The target is an alpha/beta hydrolase from Bacillaceae.

Target sequence: MRIEKYKVETPKGTLQYNISGNGKPNIVLINGGSGPIEGWMKILPAISESSSVFSYNRFGVAGSDKPKESQDGFNIVNTLREALTSVGFKPPFLLAGHS

Starting antibody Fv, numbered sequentially along each chain: VH: DVQLQESGPSLVKPSQTLSLTCSVTGDSFKPEAYSWIRKFPGNRLEYMGYVTYIGRTYYNPSLKSRISITRDTSKNQYYLDLNSVTTEDTATYYCANPNLEYWGQGTLVTVSA VL: DIVLTQSPATLSVTPGNSVSLSCRASQSVDDYFHWYQQKSHESPRLLIKYLDEQSSGIPSRFRGRGRGTRFRLSINSVETEDFGMYFCQQDFDDVDTFGGGTKLEIK

In silico complex, binder last:
Amino acid sequence: MRIEKYKVETPKGTLQYNISGNGKPNIVLINGGSGPIEGWMKILPAISESSSVFSYNRFGVAGSDKPKESQDGFNIVNTLREALTSVGFKPPFLLAGHS
Amino acid sequence: DVQLQESGPSLVKPSQTLSLTCSVTGDSFKPEAYSWIRKFPGNRLEYMGYVTYIGRTYYNPSLKSRISITRDTSKNQYYLDLNSVTTEDTATYYCANPNLEYWGQGTLVTVSA
Amino acid sequence: DIVLTQSPATLSVTPGNSVSLSCRASQSVDDYFHWYQQKSHESPRLLIKYLDEQSSGIPSRFRGRGRGTRFRLSINSVETEDFGMYFCQQDFDDVDTFGGGTKLEIK
Repeated sequence: MRIEKYKVETPKGTLQYNISGNGKPNIVLINGGSGPIEGWMKILPAISESSSVFSYNRFGVAGSDKPKESQDGFNIVNTLREALTSVGFKPPFLLAGHS
Repeated sequence: DVQLQESGPSLVKPSQTLSLTCSVTGDSFKPEAYSWIRKFPGNRLEYMGYVTYIGRTYYNPSLKSRISITRDTSKNQYYLDLNSVTTEDTATYYCANPNLEYWGQGTLVTVSA
Repeated sequence: DIVLTQSPATLSVTPGNSVSLSCRASQSVDDYFHWYQQKSHESPRLLIKYLDEQSSGIPSRFRGRGRGTRFRLSINSVETEDFGMYFCQQDFDDVDTFGGGTKLEIK
């Protein structure tokens, strides 16, 4: 499966993302550490069949910009909110993560 | 800065399609979602829907059988089509960026025989 | 749909005095709650985003707060340029909704 990647600008830099599917709920995939979008490729077809799924590369990963500030949890969450808003991906969210 | 401008006819007859264009300009154009909002006489605001840069759409359920929002990313233009209009659709129509932070100047559309 | 109810419908104030505008949501919208100003013949302008964050270029006399389903916009020491319409808005789900507005007018 090839995962199309798009770019979204945030106040802290540009991030790569994918949105797959067009259903509900809106699912946000949270990568641990430096994991790229492709880390989800095995399950993405199945979960996007009935829902909309957002995934992204954090700052410093793949084609996303290098971080301009520390990547603590507060900064990561704020950046994520900015990106989701810009691409029109609205709550309520189902959050899914690994590790 | 991002600047938005609505354009289209100011008068539409009942049963016709209302078609508007939002032109997006600025030094820092961002590939993001854009919304259409309208303001009725009497100051009531109604969110109509949005289209994303990658072409995903959402429509207010109250309009979903009549509304279409599309885009042409090569022209940085976003389009609203509202079918089968009635006098109840007389309003000022706005486009806006995702946070509704930047709004166009608005265009008054009157639906009248 | 999430219904936003604004009160009062009209608020008369002498410049220099402070006012508070109310908005109530029919259900929780978390912090996806915002305030807009619209003056005659102008487009709406975002004042406060996410409950209490001032938008860029907004004077500090505009302050938002809220909890649960009850939200307020305060304007300290109202200036003559502040008169106009004020709307609350939520974008917690795909159906954004706006309150009916409060008209702030000179007393």

All structures and binding effects described here are computed predictions, not measurements.

## Mutant 1

The predicted effect of heavy Ala33 to Trp, heavy Ile54 to Leu and light Phe92 to Val is much weaker binding. In the starting design, our baseline, heavy Ala33 makes a backbone hydrogen bond with target Ser86, heavy Ile54 rests against target Tyr6, and light Phe92 against target Pro91. The mutant cannot be placed reliably on the target, and no single mutation can be blamed.

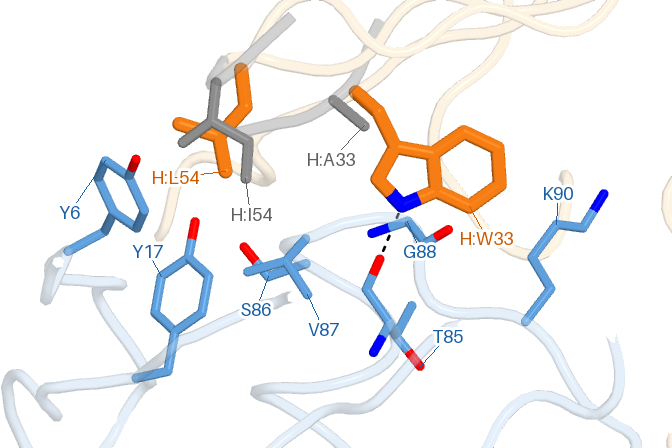
Heavy Ala33 to Trp and Ile54 to Leu near target Ser86 and Tyr6, with old side chains gray, new ones orange and target residues blue. In every panel, a dashed line is a polar contact in that particular model; a bond that most other predictions lack is treated as absent in the text.

## Mutant 2

For heavy Pro31 to Ala, light Tyr32 to Lys and light Asp94 to Asn, the prediction is strongly affinity-reducing. Heavy Pro31 only grazes target Lys7, but light Tyr32 lies against target Pro91 and light Asp94 forms a salt bridge with target Lys24. No dependable complex emerges, perhaps because a ring contact and a charge pair go together.

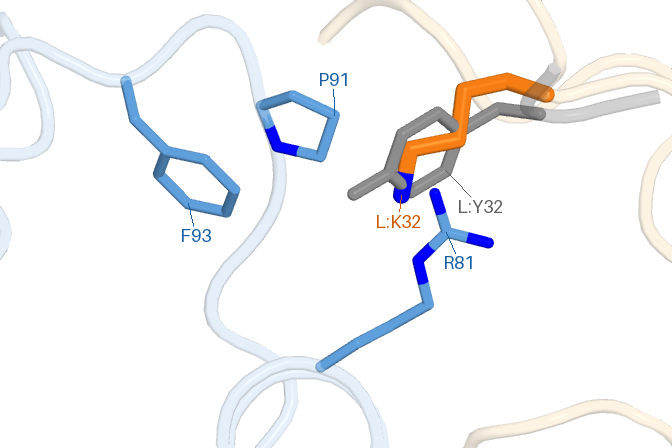
Light Tyr32 to Lys, overlaid on the baseline pose near target Arg81, Pro91 and Phe93.

## Mutant 3

Introducing heavy Ala33 to Gln is expected to lower binding. Glutamine could in principle keep the backbone bond to target Ser86, so its longer side chain may be the problem in this part of CDR-H1. The mutant's placement is too uncertain to confirm that.

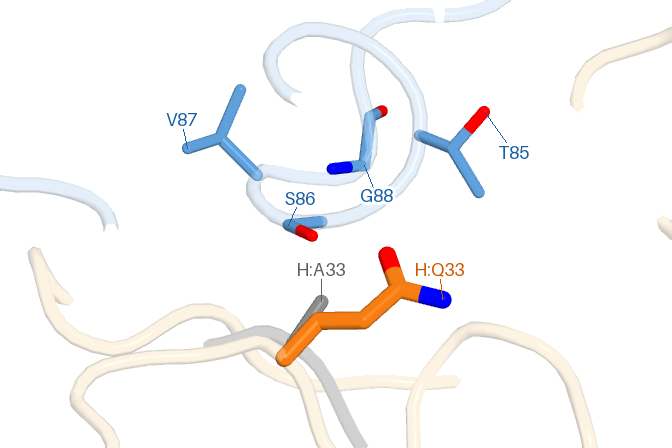
Heavy Ala33 to Gln beside target Thr85 through Gly88.

## Mutant 4

The mutant combining heavy Pro31 to Asn, light Phe92 to Ser and light Asp93 to Asn is predicted to be affinity-enhancing. Unlike proline, asparagine can donate hydrogen bonds, and heavy Asn31 bonds to the backbone of target Lys7. Nearby, heavy Phe29 settles against target Glu9 and Thr10. Light Ser92 and Asn93 merely brush target Pro91 and Pro92, and some contact with target Ser86 and Thr85 is lost. The new bond may help, but it is not tested alone. All three mutations enter the baseline.

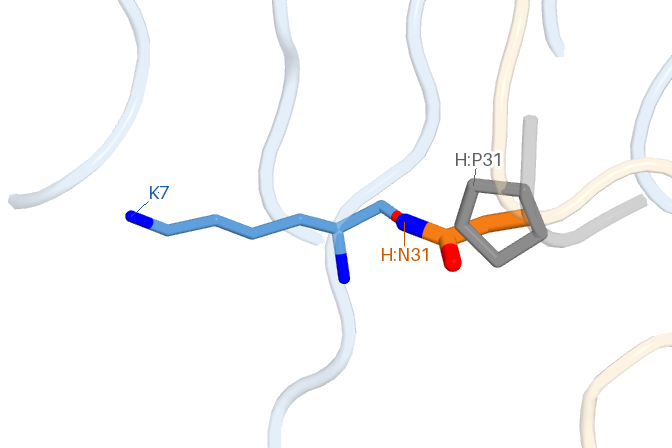
Heavy Pro31 to Asn beside target Lys7.

## Mutant 5

Heavy Ile54 to Tyr with heavy Pro98 to Gly is predicted to leave the antibody binding more tightly. Where isoleucine meets only target Tyr6, the larger ring also reaches Tyr17, Ile19 and Val87, a hydrophobic patch, and hydrogen-bonds to the Val87 backbone. In CDR-H3, glycine gives up most of proline's contact with target Thr85 and Ser86. Either mutation could supply the gain, and both are carried forward.

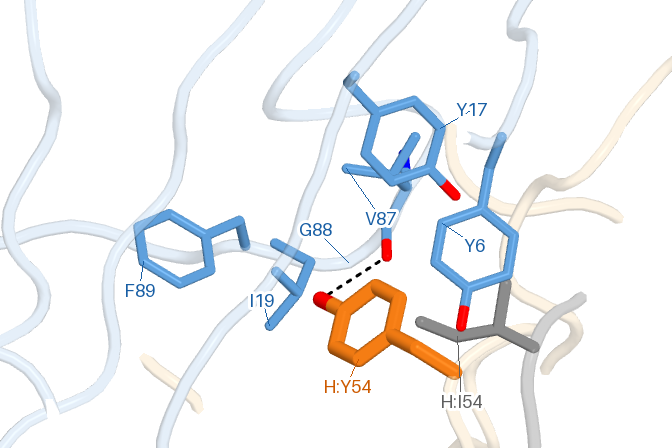
Heavy Ile54 to Tyr among target Tyr6, Tyr17, Ile19 and Val87.

## Mutant 6

The expected effect of light Asp31 to Tyr and light Ser92 to Lys is far weaker binding. The first removes a salt bridge to target Arg81, and the second puts a long, positive side chain near target Pro91. Either could hurt, but the new contacts cannot be modelled reliably.

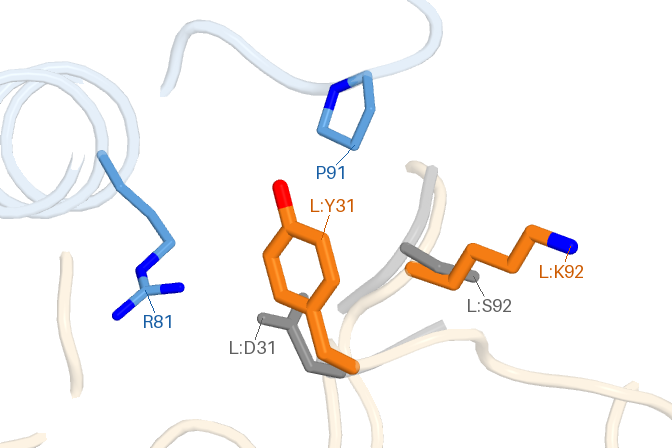
Light Asp31 to Tyr and Ser92 to Lys near target Arg81 and Pro91.

## Mutant 7

For light Asp31 to Ile with light Lys49 to Ser, the computed verdict is strongly affinity-reducing. In the baseline, light Asp31 pairs with Arg81 on a target helix, and light Lys49, a framework residue, pairs with the adjacent Glu82. Neutral replacements can form neither salt bridge, which may be why no convincing complex appears.

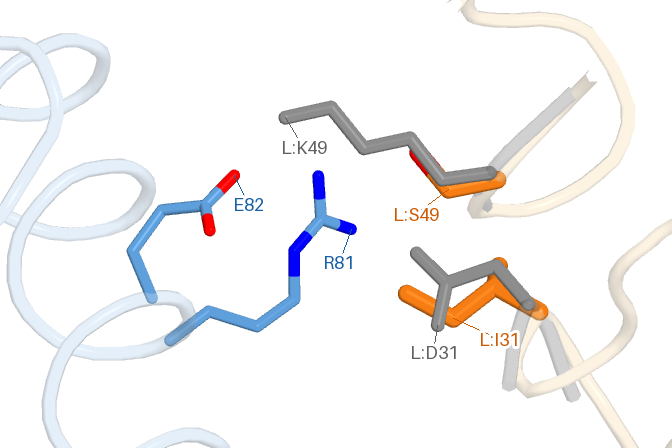
Light Asp31 to Ile and Lys49 to Ser, overlaid on the baseline pose near target Arg81 and Glu82.

## Mutant 8

Introducing heavy Glu32 to Leu is predicted to lower binding. Both side chains sit against target Ser86, so the contacts do not explain the loss.

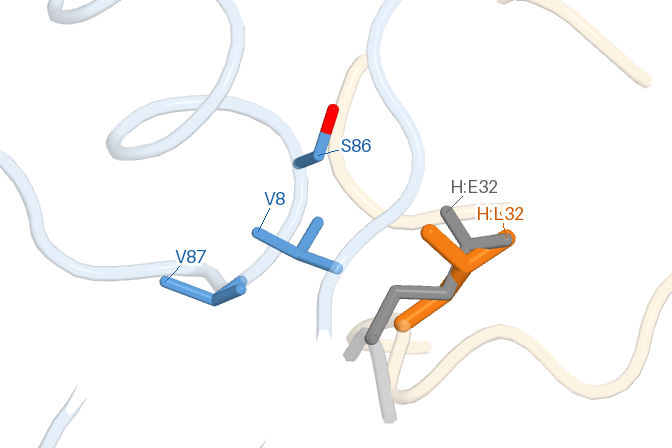
Heavy Glu32 to Leu near target Val8, Ser86 and Val87.

## Mutant 9

The mutant with heavy Ala33 to Tyr, heavy Asn99 to Ser and light Tyr50 to Phe is computed to be strongly affinity-reducing. Heavy Tyr33 keeps the backbone bond to target Ser86 and adds contacts, including a hydrogen bond to target Lys90. However, light Phe50 lacks the hydroxyl that bonds to target Thr85 in the current baseline, and heavy Asn31 loses contacts with target Tyr6, Lys7 and Tyr17. Heavy position 99 stays peripheral. New contacts at one position do not guarantee a better design.

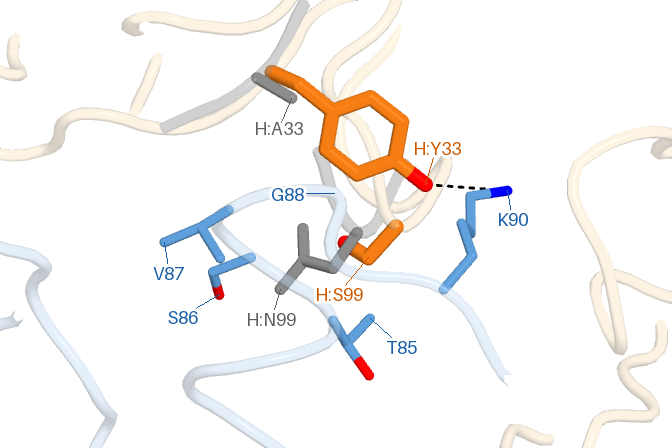
Heavy Ala33 to Tyr and Asn99 to Ser near target Thr85, Ser86 and Lys90.

## Mutant 10

Light Asp96 to Tyr is expected to leave the antibody binding far less tightly. This CDR-L3 residue trades its salt bridge with target Lys90 for a hydrogen bond and ring contact, while heavy Tyr50 loses its packing against target Gly88. The bulky ring may disturb the fit around this target loop.

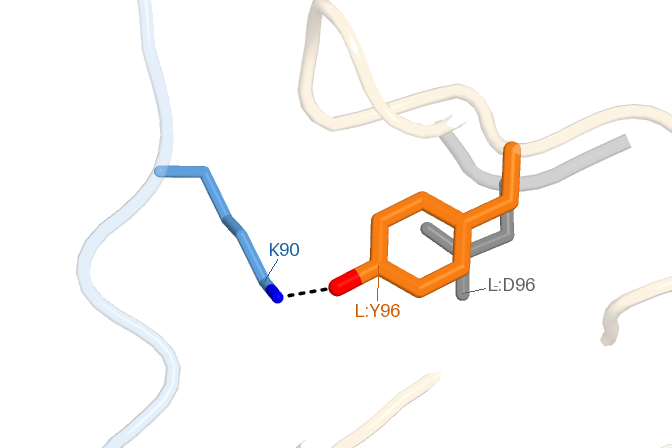
Light Asp96 to Tyr beside target Lys90.

## Mutant 11

The predicted effect of light Asp96 to Asn is that binding stays about the same, and the baseline keeps aspartate. Asparagine hardly reaches target Lys90, and heavy Tyr50 again loses its packing against target Gly88. Since both losses are tolerated here, size is the likelier reason for tyrosine's penalty.

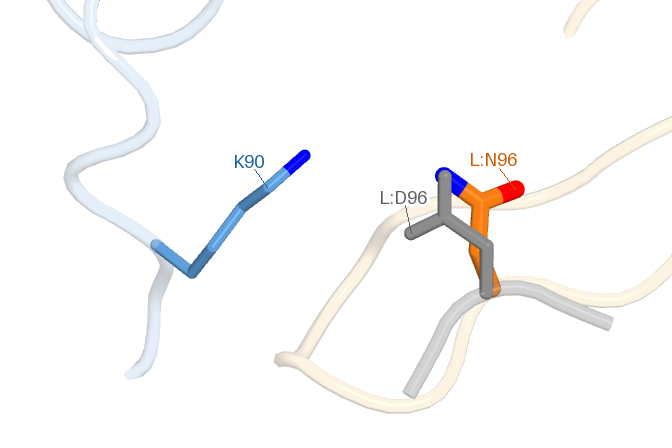
Light Asp96 to Asn beside target Lys90.

## Mutant 12

For heavy Tyr54 to Leu, the prediction is roughly affinity-neutral, so tyrosine stays. Leucine still meets target Tyr6 and Ile19 but gives up Tyr17 and Val87, while heavy Asn31 gains packing against target Tyr17. A smaller hydrophobic side chain seems sufficient, which cautions against crediting the gain in mutant 5 to tyrosine's hydrogen bond.

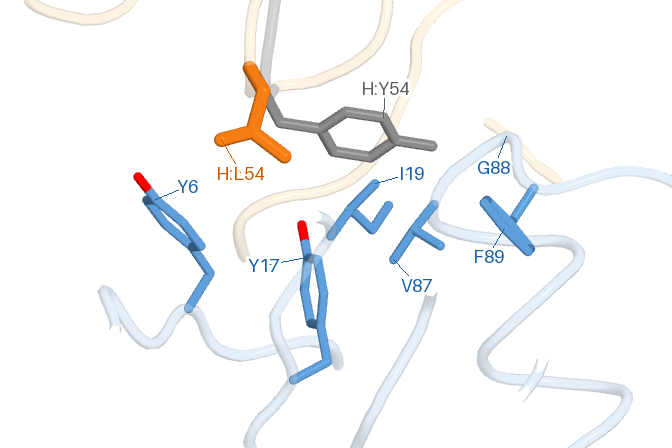
Heavy Tyr54 to Leu among target Tyr6, Tyr17, Ile19 and Val87.

## Mutant 13

Introducing heavy Tyr54 to Arg, light Phe33 to Leu and light Glu53 to Thr is expected to lower binding. Arginine stays against target Tyr6 and gains a salt bridge to target Glu4, but leaves the rest of the hydrophobic patch. Light Thr53 loses glutamate's bridge to target Arg81, though it also removes a negative charge near target Glu82. Light position 33 makes no stable contact either way. The losses plausibly outweigh the new charge pair.

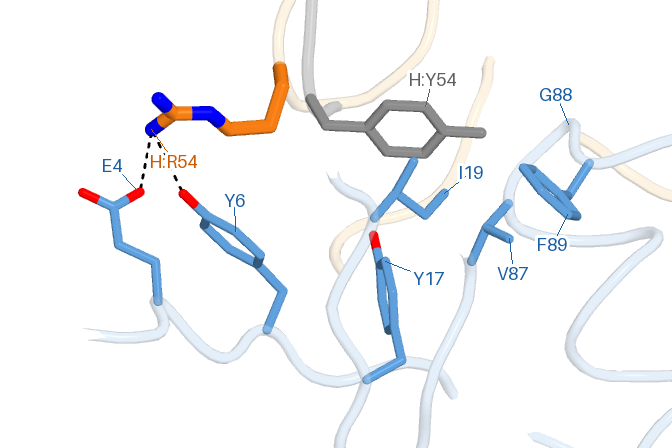
Heavy Tyr54 to Arg near target Glu4, Tyr6, Tyr17 and Ile19.

## Mutant 14

Heavy Thr52 to Ser is classed, by prediction, as strongly affinity-reducing. Threonine only skims target Val87 and Gly88, and serine only Val87. Yet heavy Tyr54 loses its packing against target Val87, heavy Lys30 leaves target Glu9, and heavy Asn31 loses a backbone bond to target Lys7. Threonine's methyl group may help hold these antibody loops in shape.

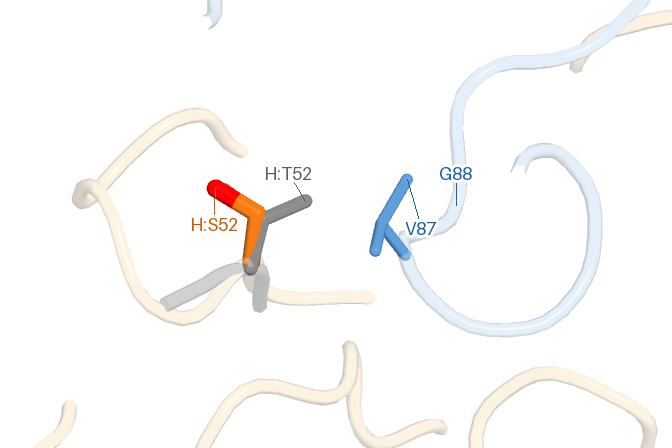
Heavy Thr52 to Ser beside target Val87 and Gly88.

## Mutant 15

Light Asp31 to Tyr alone is predicted to leave the antibody binding far less tightly. The salt bridge to target Arg81 is impossible, and no trustworthy placement is found. This mutation is thus enough to account for mutant 6, and it suggests that this CDR-L1 position needs its acid.

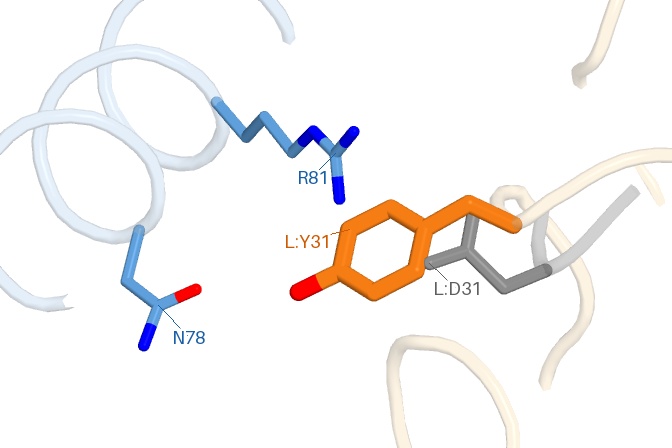
Light Asp31 to Tyr near target Asn78 and Arg81.

## Mutant 16

The expected effect of heavy Tyr53 to Ala is stronger binding. Tyrosine leans on target Tyr6, whereas alanine sits against target Val87 and forms a backbone-to-backbone hydrogen bond with it. Removing the ring may let CDR-H2 approach the target helix more closely. Heavy Asn31 loses the same contacts as in mutant 9, so these appear dispensable. The mutation joins the baseline.

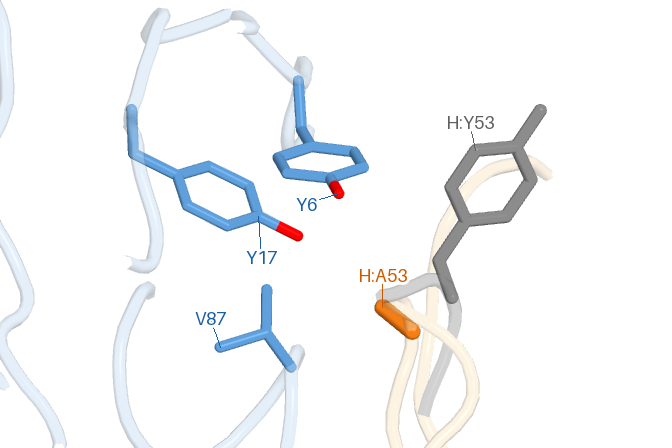
Heavy Tyr53 to Ala near target Tyr6, Tyr17 and Val87.

## Mutant 17

For heavy Glu32 to Leu, heavy Tyr50 to Met and heavy Arg56 to Leu, the prediction is affinity-reducing. Heavy Met50 still lies against target Gly88 and Lys90 but loses the hydrogen bond to the Gly88 backbone. Heavy Leu56 touches target Asn22 without arginine's bonds to target Gly21, Asn22 and Ser52. Elsewhere, light Glu53 loses its bridge to target Arg81. The missing polar contacts may matter, but heavy Leu32, again beside target Ser86, is already unfavorable alone in mutant 8.

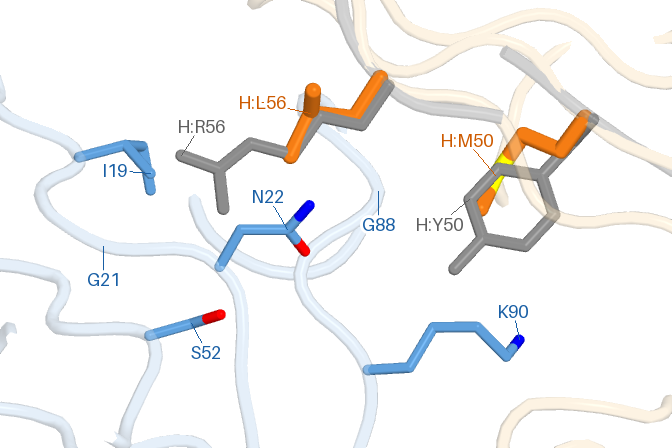
Heavy Tyr50 to Met and Arg56 to Leu near target Gly21, Asn22, Ser52, Gly88 and Lys90.

## What the predictions favor

Mutant 16 is the best design, with predicted binding far stronger than at the start. It carries heavy Pro31 to Asn, Tyr53 to Ala, Ile54 to Tyr and Pro98 to Gly, plus light Phe92 to Ser and Asp93 to Asn.

Final sequence: VH: DVQLQESGPSLVKPSQTLSLTCSVTGDSFKNEAYSWIRKFPGNRLEYMGYVTAYGRTYYNPSLKSRISITRDTSKNQYYLDLNSVTTEDTATYYCANGNLEYWGQGTLVTVSA VL: DIVLTQSPATLSVTPGNSVSLSCRASQSVDDYFHWYQQKSHESPRLLIKYLDEQSSGIPSRFRGRGRGTRFRLSINSVETEDFGMYFCQQDSNDVDTFGGGTKLEIK

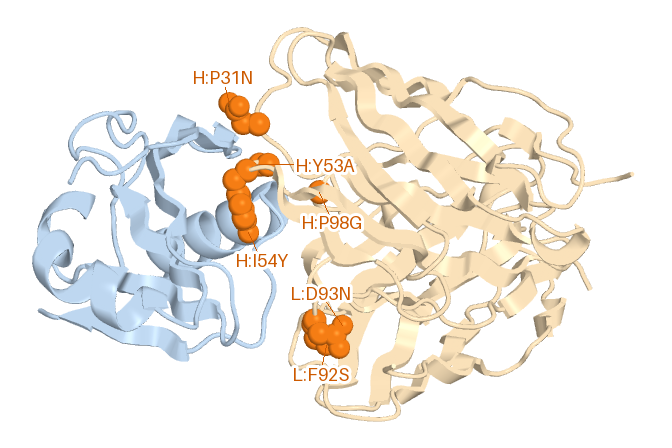
The final complex, with the target pale blue, the antibody pale orange and side chains that differ from the start as orange spheres.

On the heavy chain, the predictions favor small residues at 33 and 53, whose backbones bond to target Ser86 and Val87, and a hydrophobic Tyr or Leu at 54 against target Tyr6 and Ile19. Heavy Asn31, Tyr50 and Arg56 offer hydrogen bonds to the target backbone, although none is tested alone.

On the light chain, they favor complementary charges, most clearly Asp31 facing target Arg81. Light Lys49, Glu53 and Asp94 pair with target Glu82, Arg81 and Lys24 respectively, while light Tyr32 meets target Pro91 and light Tyr50 bonds to target Thr85. Light position 96 accepts a compact Asp or Asn beside target Lys90.

The predictions argue against enlarging heavy Ala33, putting a ring at light 96 or removing the acid at light 31. They also favor keeping heavy Glu32 and Thr52, however modest their direct contacts look.